Tuning a nanobody against a DUF4326 domain

The site on this target, a DUF4326 domain-containing protein from Frankiaceae, is a largely helical surface where leucine, alanine and proline lie close to charged residues. A binder has to cover the nonpolar groups while finding partners for any polar atoms it buries. Nothing described here has been made or tested in a laboratory, and the structures and binding effects are all computed.

Target sequence: MNPADLEVLTRIDHGETVVVRLPPLYQPYGPFLRHLKDIGRLVRIDRQTLWGNPFPLRRGATDTERAAMIARYRAWLAGDGPDERTAGTRTFSRSAVLARLPELRGKALACHCTPLACHGDVLAALTRQATL

Starting nanobody: QVKLEESGGGLVQAGGSLRLSCAASERSSRFAAVAWFRQAPGAEREFVAVIILRDGRTYYADSVKGRFTISRDNAKVTVYLQMNNLKREDTAVYFCAVQAVLLNIESEKVYVYWGQGTQVTVSS

Backbone model:
Amino acid sequence: MNPADLEVLTRIDHGETVVVRLPPLYQPYGPFLRHLKDIGRLVRIDRQTLWGNPFPLRRGATDTERAAMIARYRAWLAGDGPDERTAGTRTFSRSAVLARLPELRGKALACHCTPLACHGDVLAALTRQATL
Amino acid sequence: QVKLEESGGGLVQAGGSLRLSCAASERSSRFAAVAWFRQAPGAEREFVAVIILRDGRTYYADSVKGRFTISRDNAKVTVYLQMNNLKREDTAVYFCAVQAVLLNIESEKVYVYWGQGTQVTVSS
């Protein structure tokens, strides 16, 4: 296990929620992501799951556009606008996300965006505020 | 699925008192805050009071501050709203609600579990 993977595992073992990168589409998970999945610590947060980002970001978006999208996502989870938002054919629910957000505590949140900022950073930050 | 059950509503004369209770169908370490909201006829639902379960801190809408007290039992299963010096303006359906993570404590949109409501009617 390389030092970077060990750091992620250590943070997760201490109850921290960490964003990790998915491999490119149609490529298998590497050994580390497979391990996280096998022990129940890997959660996908793409649009195939309820954790997906309902705010589209165009290919080639600027840093400013990305920051604005993340701010919209944060505001939406904090109560701005309708509970449900549709992106493509999938509907995403604020209330569903917030009710289940404690489940993300101590998990690796897998998305394609890392190391670029993404909605996963918002989810991870909110898990630090959840209480037992 | 978590269910919340309110009780203690009823008819009371102005200046009187009522105590509302909110019981959860199950214990959950995933509750961050429990709040009361109310809705008068023809009005939007409004925040009344909240208790933060980790540390017991409480917050109140200005309209009820000094008259209402939110509290919890030691088991943190039941939350109470003691309503004193009731006024006609307090007439409403009162709802108990839960936040799973701590966000905007006054916004109904971030509360994910809700009771059915209990009627409080204050007569002159």

Residues are numbered sequentially along each chain, not by an antibody scheme. The nanobody initially binds through CDR3. Its A100 rests on target A99 and P102, V101 on target L101 and A130, L103 on target L98, and K109 on target G79. Binder V110 lies against target A78 and L98, and V112 against target S95, L98 and A99. Each round mutates the parent sequence, meaning the best design so far, and is compared with it.

Round 1 makes V110T in CDR3, and predicted affinity is greatly improved. Threonine has nearly the shape of valine, with a hydroxyl in place of one methyl, and it keeps the contacts with target A78 and L98. The gains appear nearby: binder L103 reaches target L77, and binder N104 forms a hydrogen bond to the backbone of target A78. A compact, more polar residue may help the loop settle against the helix, although no hydrogen bond from the threonine to the target is seen. V110T enters the parent sequence.

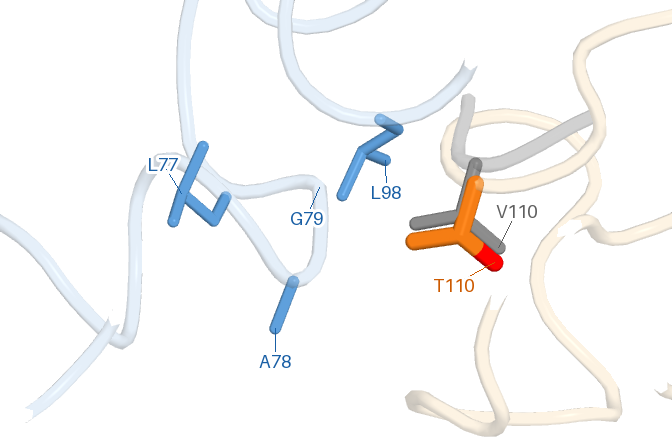
V110T is shown beside target L77, A78, G79 and L98, with the old side chain in gray, the new one in orange and target residues in blue. Dashes in these pictures mark polar contacts in a single prediction; a bond that most other predictions lack is treated as absent in the text.

Round 2 tries R54S+S107N, and this variant is predicted to be a stronger binder than the parent sequence. In CDR2, R54 only grazes target T131 and L132, and serine keeps just a faint contact with T131. In CDR3, S107 merely brushes target A78, whereas the longer asparagine hydrogen bonds to its backbone. Binder R30 loses its packing against target P102. The new hydrogen bond is a plausible source of the gain, but the two mutations are not tested separately. Both are carried forward.

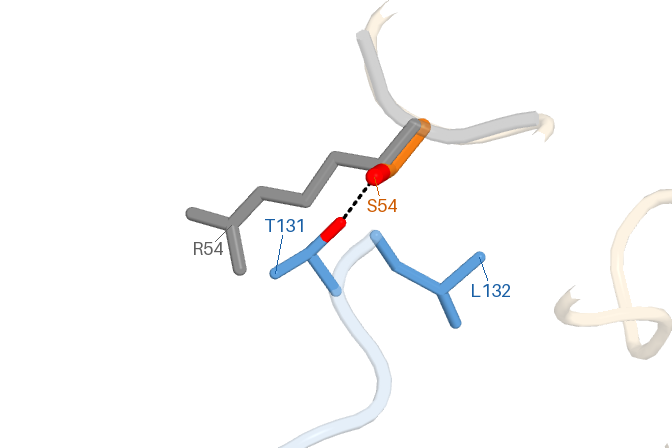
R54S is shown with target T131 and L132.

Round 3 introduces L103Y in CDR3, and modelled affinity falls sharply. Tyrosine retains the leucine's contacts with target L77, A78 and L126 and adds a hydrogen bond to the backbone of target R74. However, binder K109 now sits near target R94, bringing two positive charges together. The large ring may be accommodated only at a cost to the rest of the loop, so an extra hydrogen bond need not mean a better interface. Leucine stays.

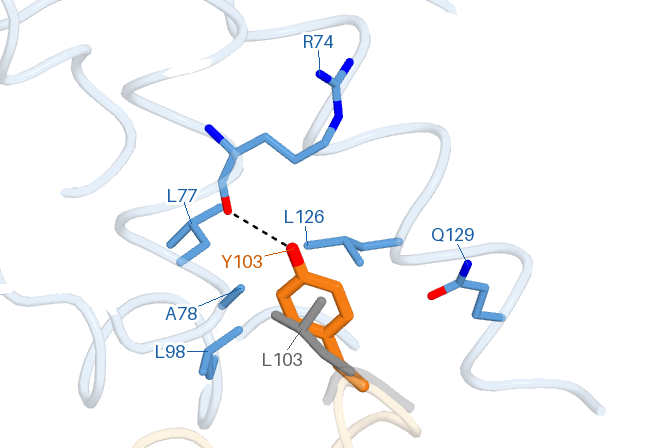
L103Y is shown among target R74, L77, A78, L98, L126 and Q129.

After A100V in round 4, the binder is expected to show a large loss in affinity. This CDR3 alanine rests on target P102 in the parent sequence. Valine touches both A99 and P102 of the target, and binder R30 regains its packing on P102. These added contacts do not explain the loss, though a branched side chain may be too bulky where the chains approach closely. The mutation is dropped.

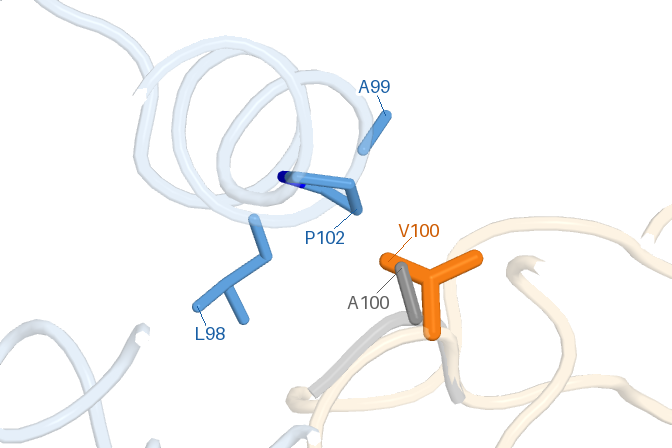
A100V is shown with target L98, A99 and P102.

In round 5, the predicted effect of L102R on affinity is detrimental. The CDR3 leucine makes only glancing contact with target L126 and Q129, and arginine keeps only the touch on Q129. Binder T110 also loses its contact with target L98. The new charge finds no partner on the target, and the change may disturb packing further along the loop. The parent sequence keeps L102.

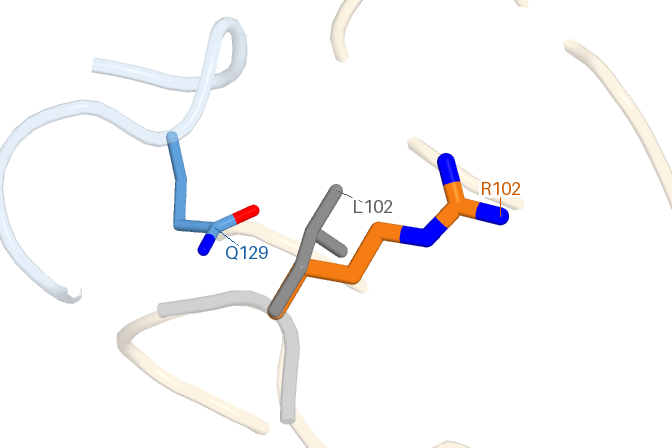
L102R is shown next to target Q129.

For V112I in round 6, the computed change in binding is a large decrease. Isoleucine is just one carbon larger than valine, and both lie against target L98 and A99 at this CDR3 position. The contacts therefore offer no explanation, although the fit may leave little room for an extra carbon. Valine is retained.

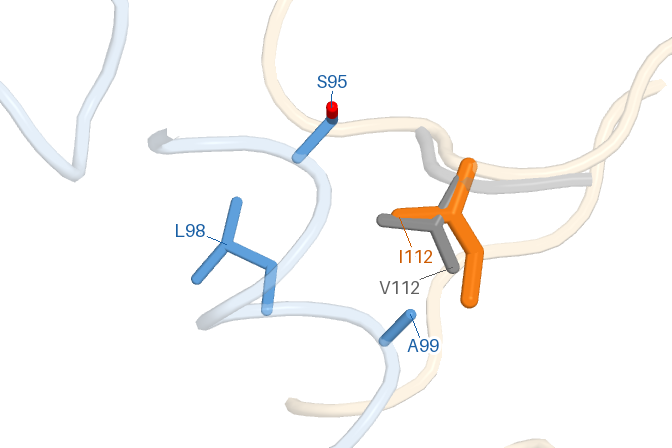
V112I is shown against target S95, L98 and A99.

Round 7 makes L103I, and predicted affinity is improved over the parent sequence. Isoleucine keeps the leucine's contacts with target L77, A78 and L126 and adds target L98, while binder N104 now packs against target A78. The two side chains are isomers, so the benefit probably comes from shape: branching closer to the backbone seems to suit this cluster of leucines. L103I joins the parent sequence.

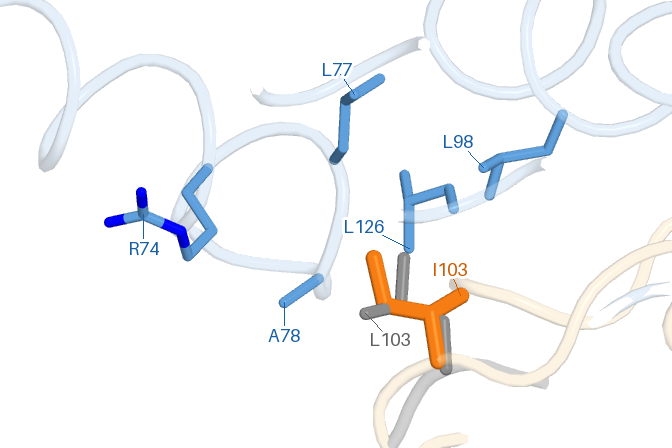
L103I is shown among target R74, L77, A78, L98 and L126.

Round 8 tests R30K in CDR1, and the variant is predicted to bind about as well as the parent sequence. Here the arginine lies against target P102 and forms a salt bridge with target E103. Lysine keeps the positive charge but loses the bridge and only skims P102, which suggests that these contacts contribute little. With no gain on offer, R30 stays.

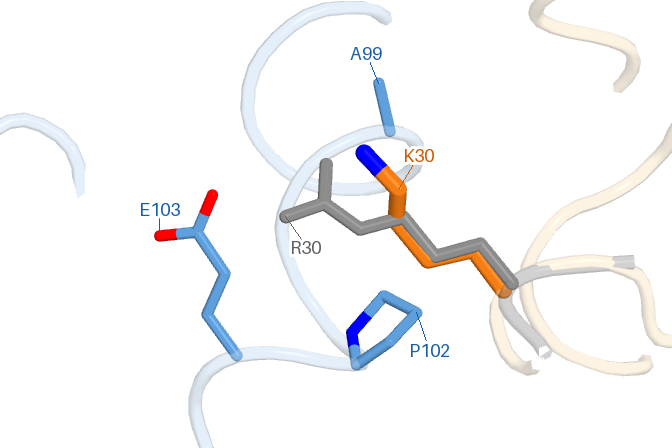
R30K is shown with target A99, P102 and E103.

Where N104W is made, in round 9, modelled affinity drops steeply. The CDR3 asparagine both packs against target A78 and hydrogen bonds to its backbone. Tryptophan, for all its size, hardly reaches that residue, and binder I103 loses its contact with target L98. A small amide seems to provide an anchor that the bulky ring cannot replace. The mutation is discarded.

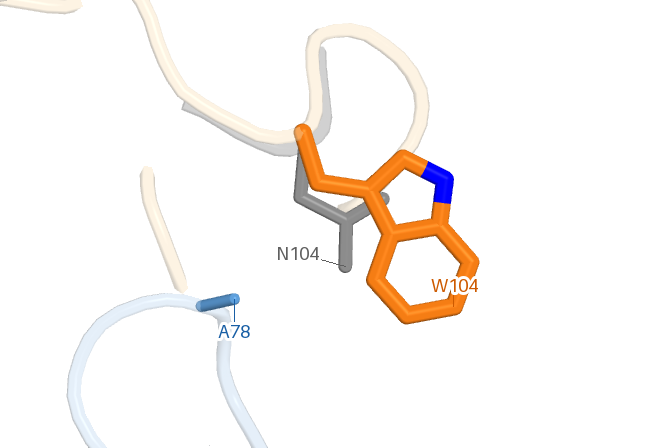
N104W is shown beside target A78.

After I103T+N104T in round 10, the binder is expected to lose much of its affinity. The variant cannot be placed reliably on the target, so its contacts are unknown. The mutations replace both the isoleucine that spans target L77, A78, L98 and L126 and the asparagine that bonds to A78. Either could be responsible, and this round cannot separate them. Neither is kept.

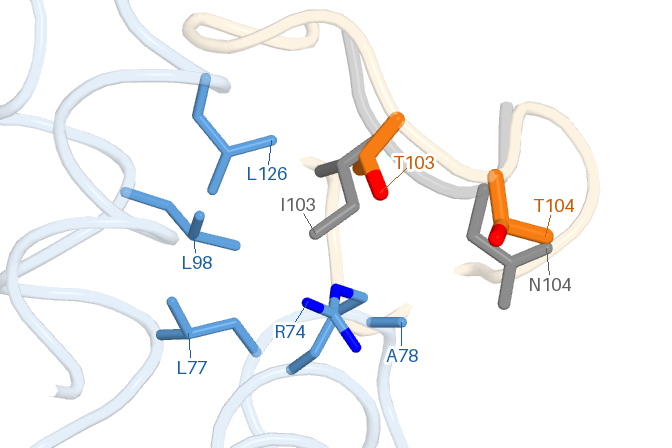
I103T+N104T is shown laid onto the earlier design's pose, near target R74, L77, A78, L98 and L126.

In round 11, the predicted effect of L102F+N104D is strongly detrimental. Phenylalanine packs against target Q129, which leucine only brushes, but aspartate loses the asparagine's hydrogen bond and is left grazing target A78. Binder A100 also parts from target A99, and binder I103 from target L98. Aspartate normally cannot donate a hydrogen bond as an amide does, which may explain the loss, although the phenylalanine could share the blame. The parent sequence is unchanged.

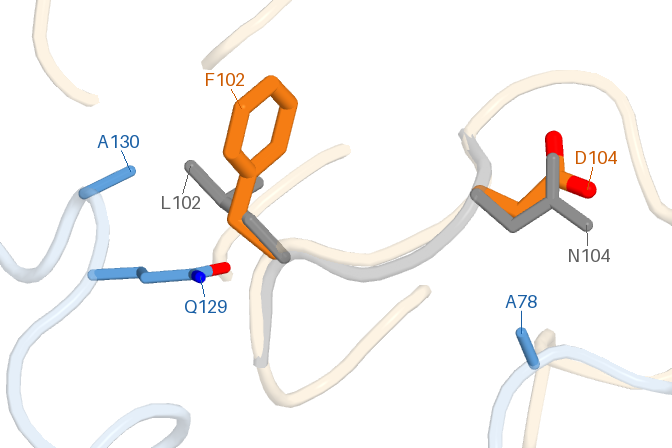
L102F+N104D is shown with target A78, Q129 and A130.

For S54T+I103L in round 12, the computed change in binding is a decrease. Serine has a faint contact with target T131 and L132, while threonine has no consistent contact at all. Leucine reaches the same four target residues as isoleucine, but binder N104 no longer packs against target A78. This agrees with the preference for isoleucine in round 7, and leaves the separate effect of S54T unknown. Both mutations are dropped.

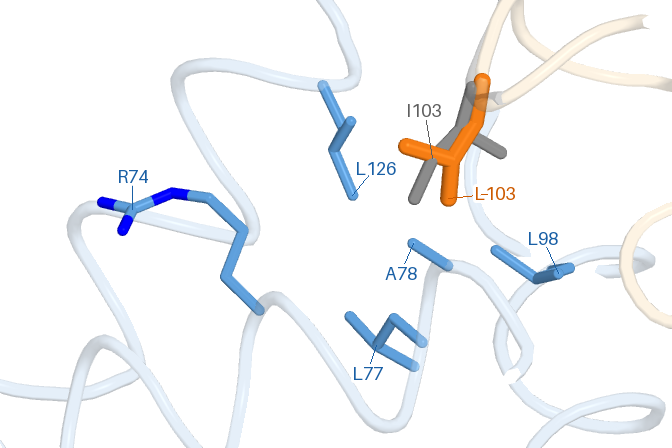
I103L is shown among target R74, L77, A78, L98 and L126.

Round 13 makes T110M, and predicted affinity is greatly diminished. Methionine keeps the threonine's contacts with target A78 and L98 and adds target G79, whose backbone now hydrogen bonds to binder K109. But K109 also comes close to the like charge of target R94, and binder I103 loses target L77, L98 and L126. The longer side chain appears to gain local contact by prying the loop off the leucine cluster. Threonine stays.

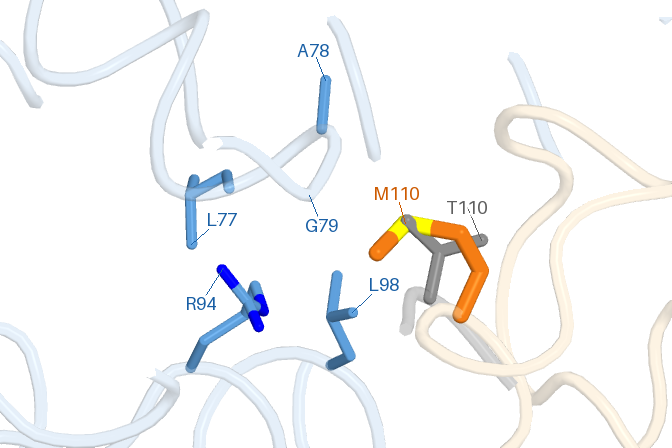
T110M is shown with target L77, A78, G79, R94 and L98.

Round 14 tries R30S+I103P, and the variant is predicted to be a far weaker binder, with no dependable model of its complex. Serine removes the charge that pairs with target E103, while proline shortens the side chain facing the target's leucines and constrains the CDR3 backbone. Since round 8 tolerates losing the salt bridge, proline is the likelier cause, but it is not tested alone. Neither mutation is carried forward.

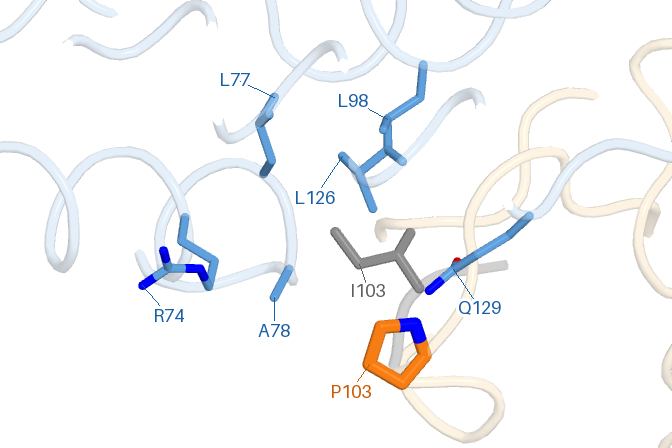
I103P is shown laid onto the earlier design's pose, near target R74, L77, A78, L98, L126 and Q129.

Where I103T is made by itself, in round 15, modelled affinity falls a long way. The nanobody shifts on the target. Of the isoleucine's four contacts, threonine keeps only a trace of the one with target A78, and binder N107 loses its hydrogen bond to that residue. Branching alone is apparently insufficient without the size and nonpolar surface of isoleucine. This mutation could account for the loss in round 10, and it is rejected.

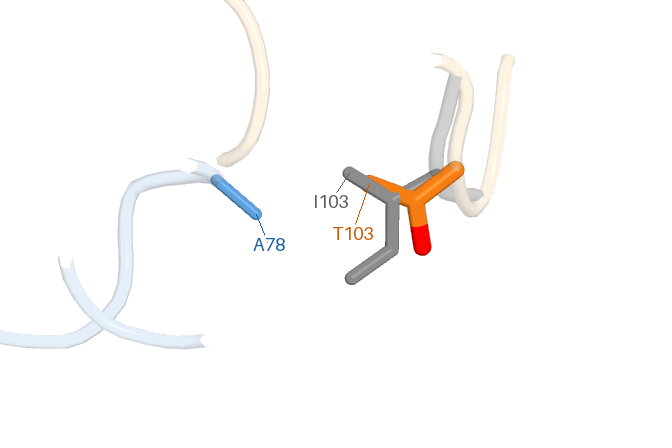
I103T is shown near target A78, with the old binder laid onto the new pose.

After T110I in round 16, the binder is expected to show a large loss in affinity. Isoleucine touches target A78 and L98 just as threonine does, but other contacts disappear: binder A100 with target A99, binder V101 with target P102, and binder I103 with target L98. Valine, methionine and isoleucine all fare much worse than threonine here, suggesting that both small size and polarity help seat the loop. T110 is retained.

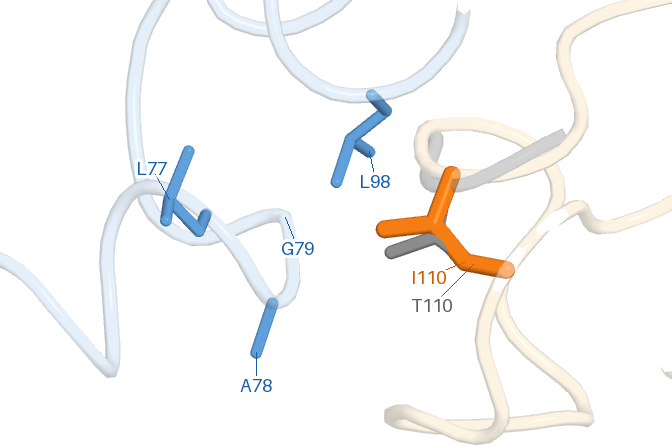
T110I is shown with target L77, A78, G79 and L98.

The best design overall is the one from round 7, carrying R54S+L103I+S107N+V110T. It is predicted to bind far more strongly than the starting nanobody, and its interface is modelled with confidence.

Final nanobody: QVKLEESGGGLVQAGGSLRLSCAASERSSRFAAVAWFRQAPGAEREFVAVIILSDGRTYYADSVKGRFTISRDNAKVTVYLQMNNLKREDTAVYFCAVQAVLINIENEKTYVYWGQGTQVTVSS

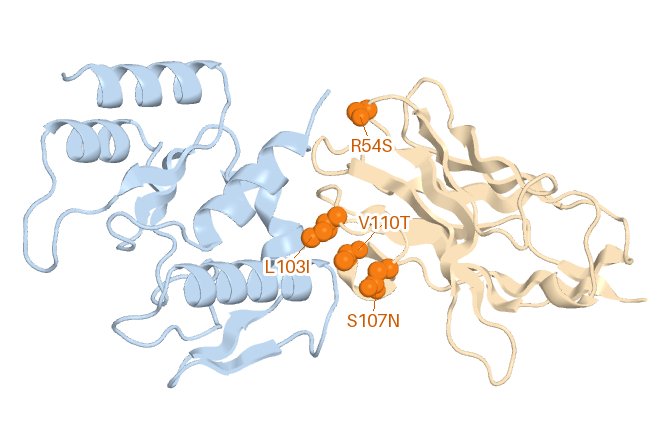
The whole final complex is shown with the target in pale blue, the binder in pale orange and the side chains that differ from the start as orange spheres.

The predictions favor a closely fitted CDR3 on this target. Binder position 103 does best with isoleucine, spanning target L77, A78, L98 and L126, and position 110 with a small polar threonine against target A78 and L98. Asparagines at 104 and 107 supply hydrogen bonds to the backbone of target A78, although the benefit of N107 is seen only together with R54S. Alanine at 100 and valine at 112 suit the surface around target A99, and binder V101 and K109 complete the contact without having been varied. In CDR1, position 30 accepts either arginine or lysine.

The predictions argue against enlarging binder positions 100, 110 or 112, placing tyrosine or threonine at 103, giving up the amide at 104, or putting arginine at 102. They also counsel caution with changes that draw binder K109 toward target R94. Above all, they favor side chains that preserve the packing of the whole loop over those that add a contact of their own at a neighbor's expense.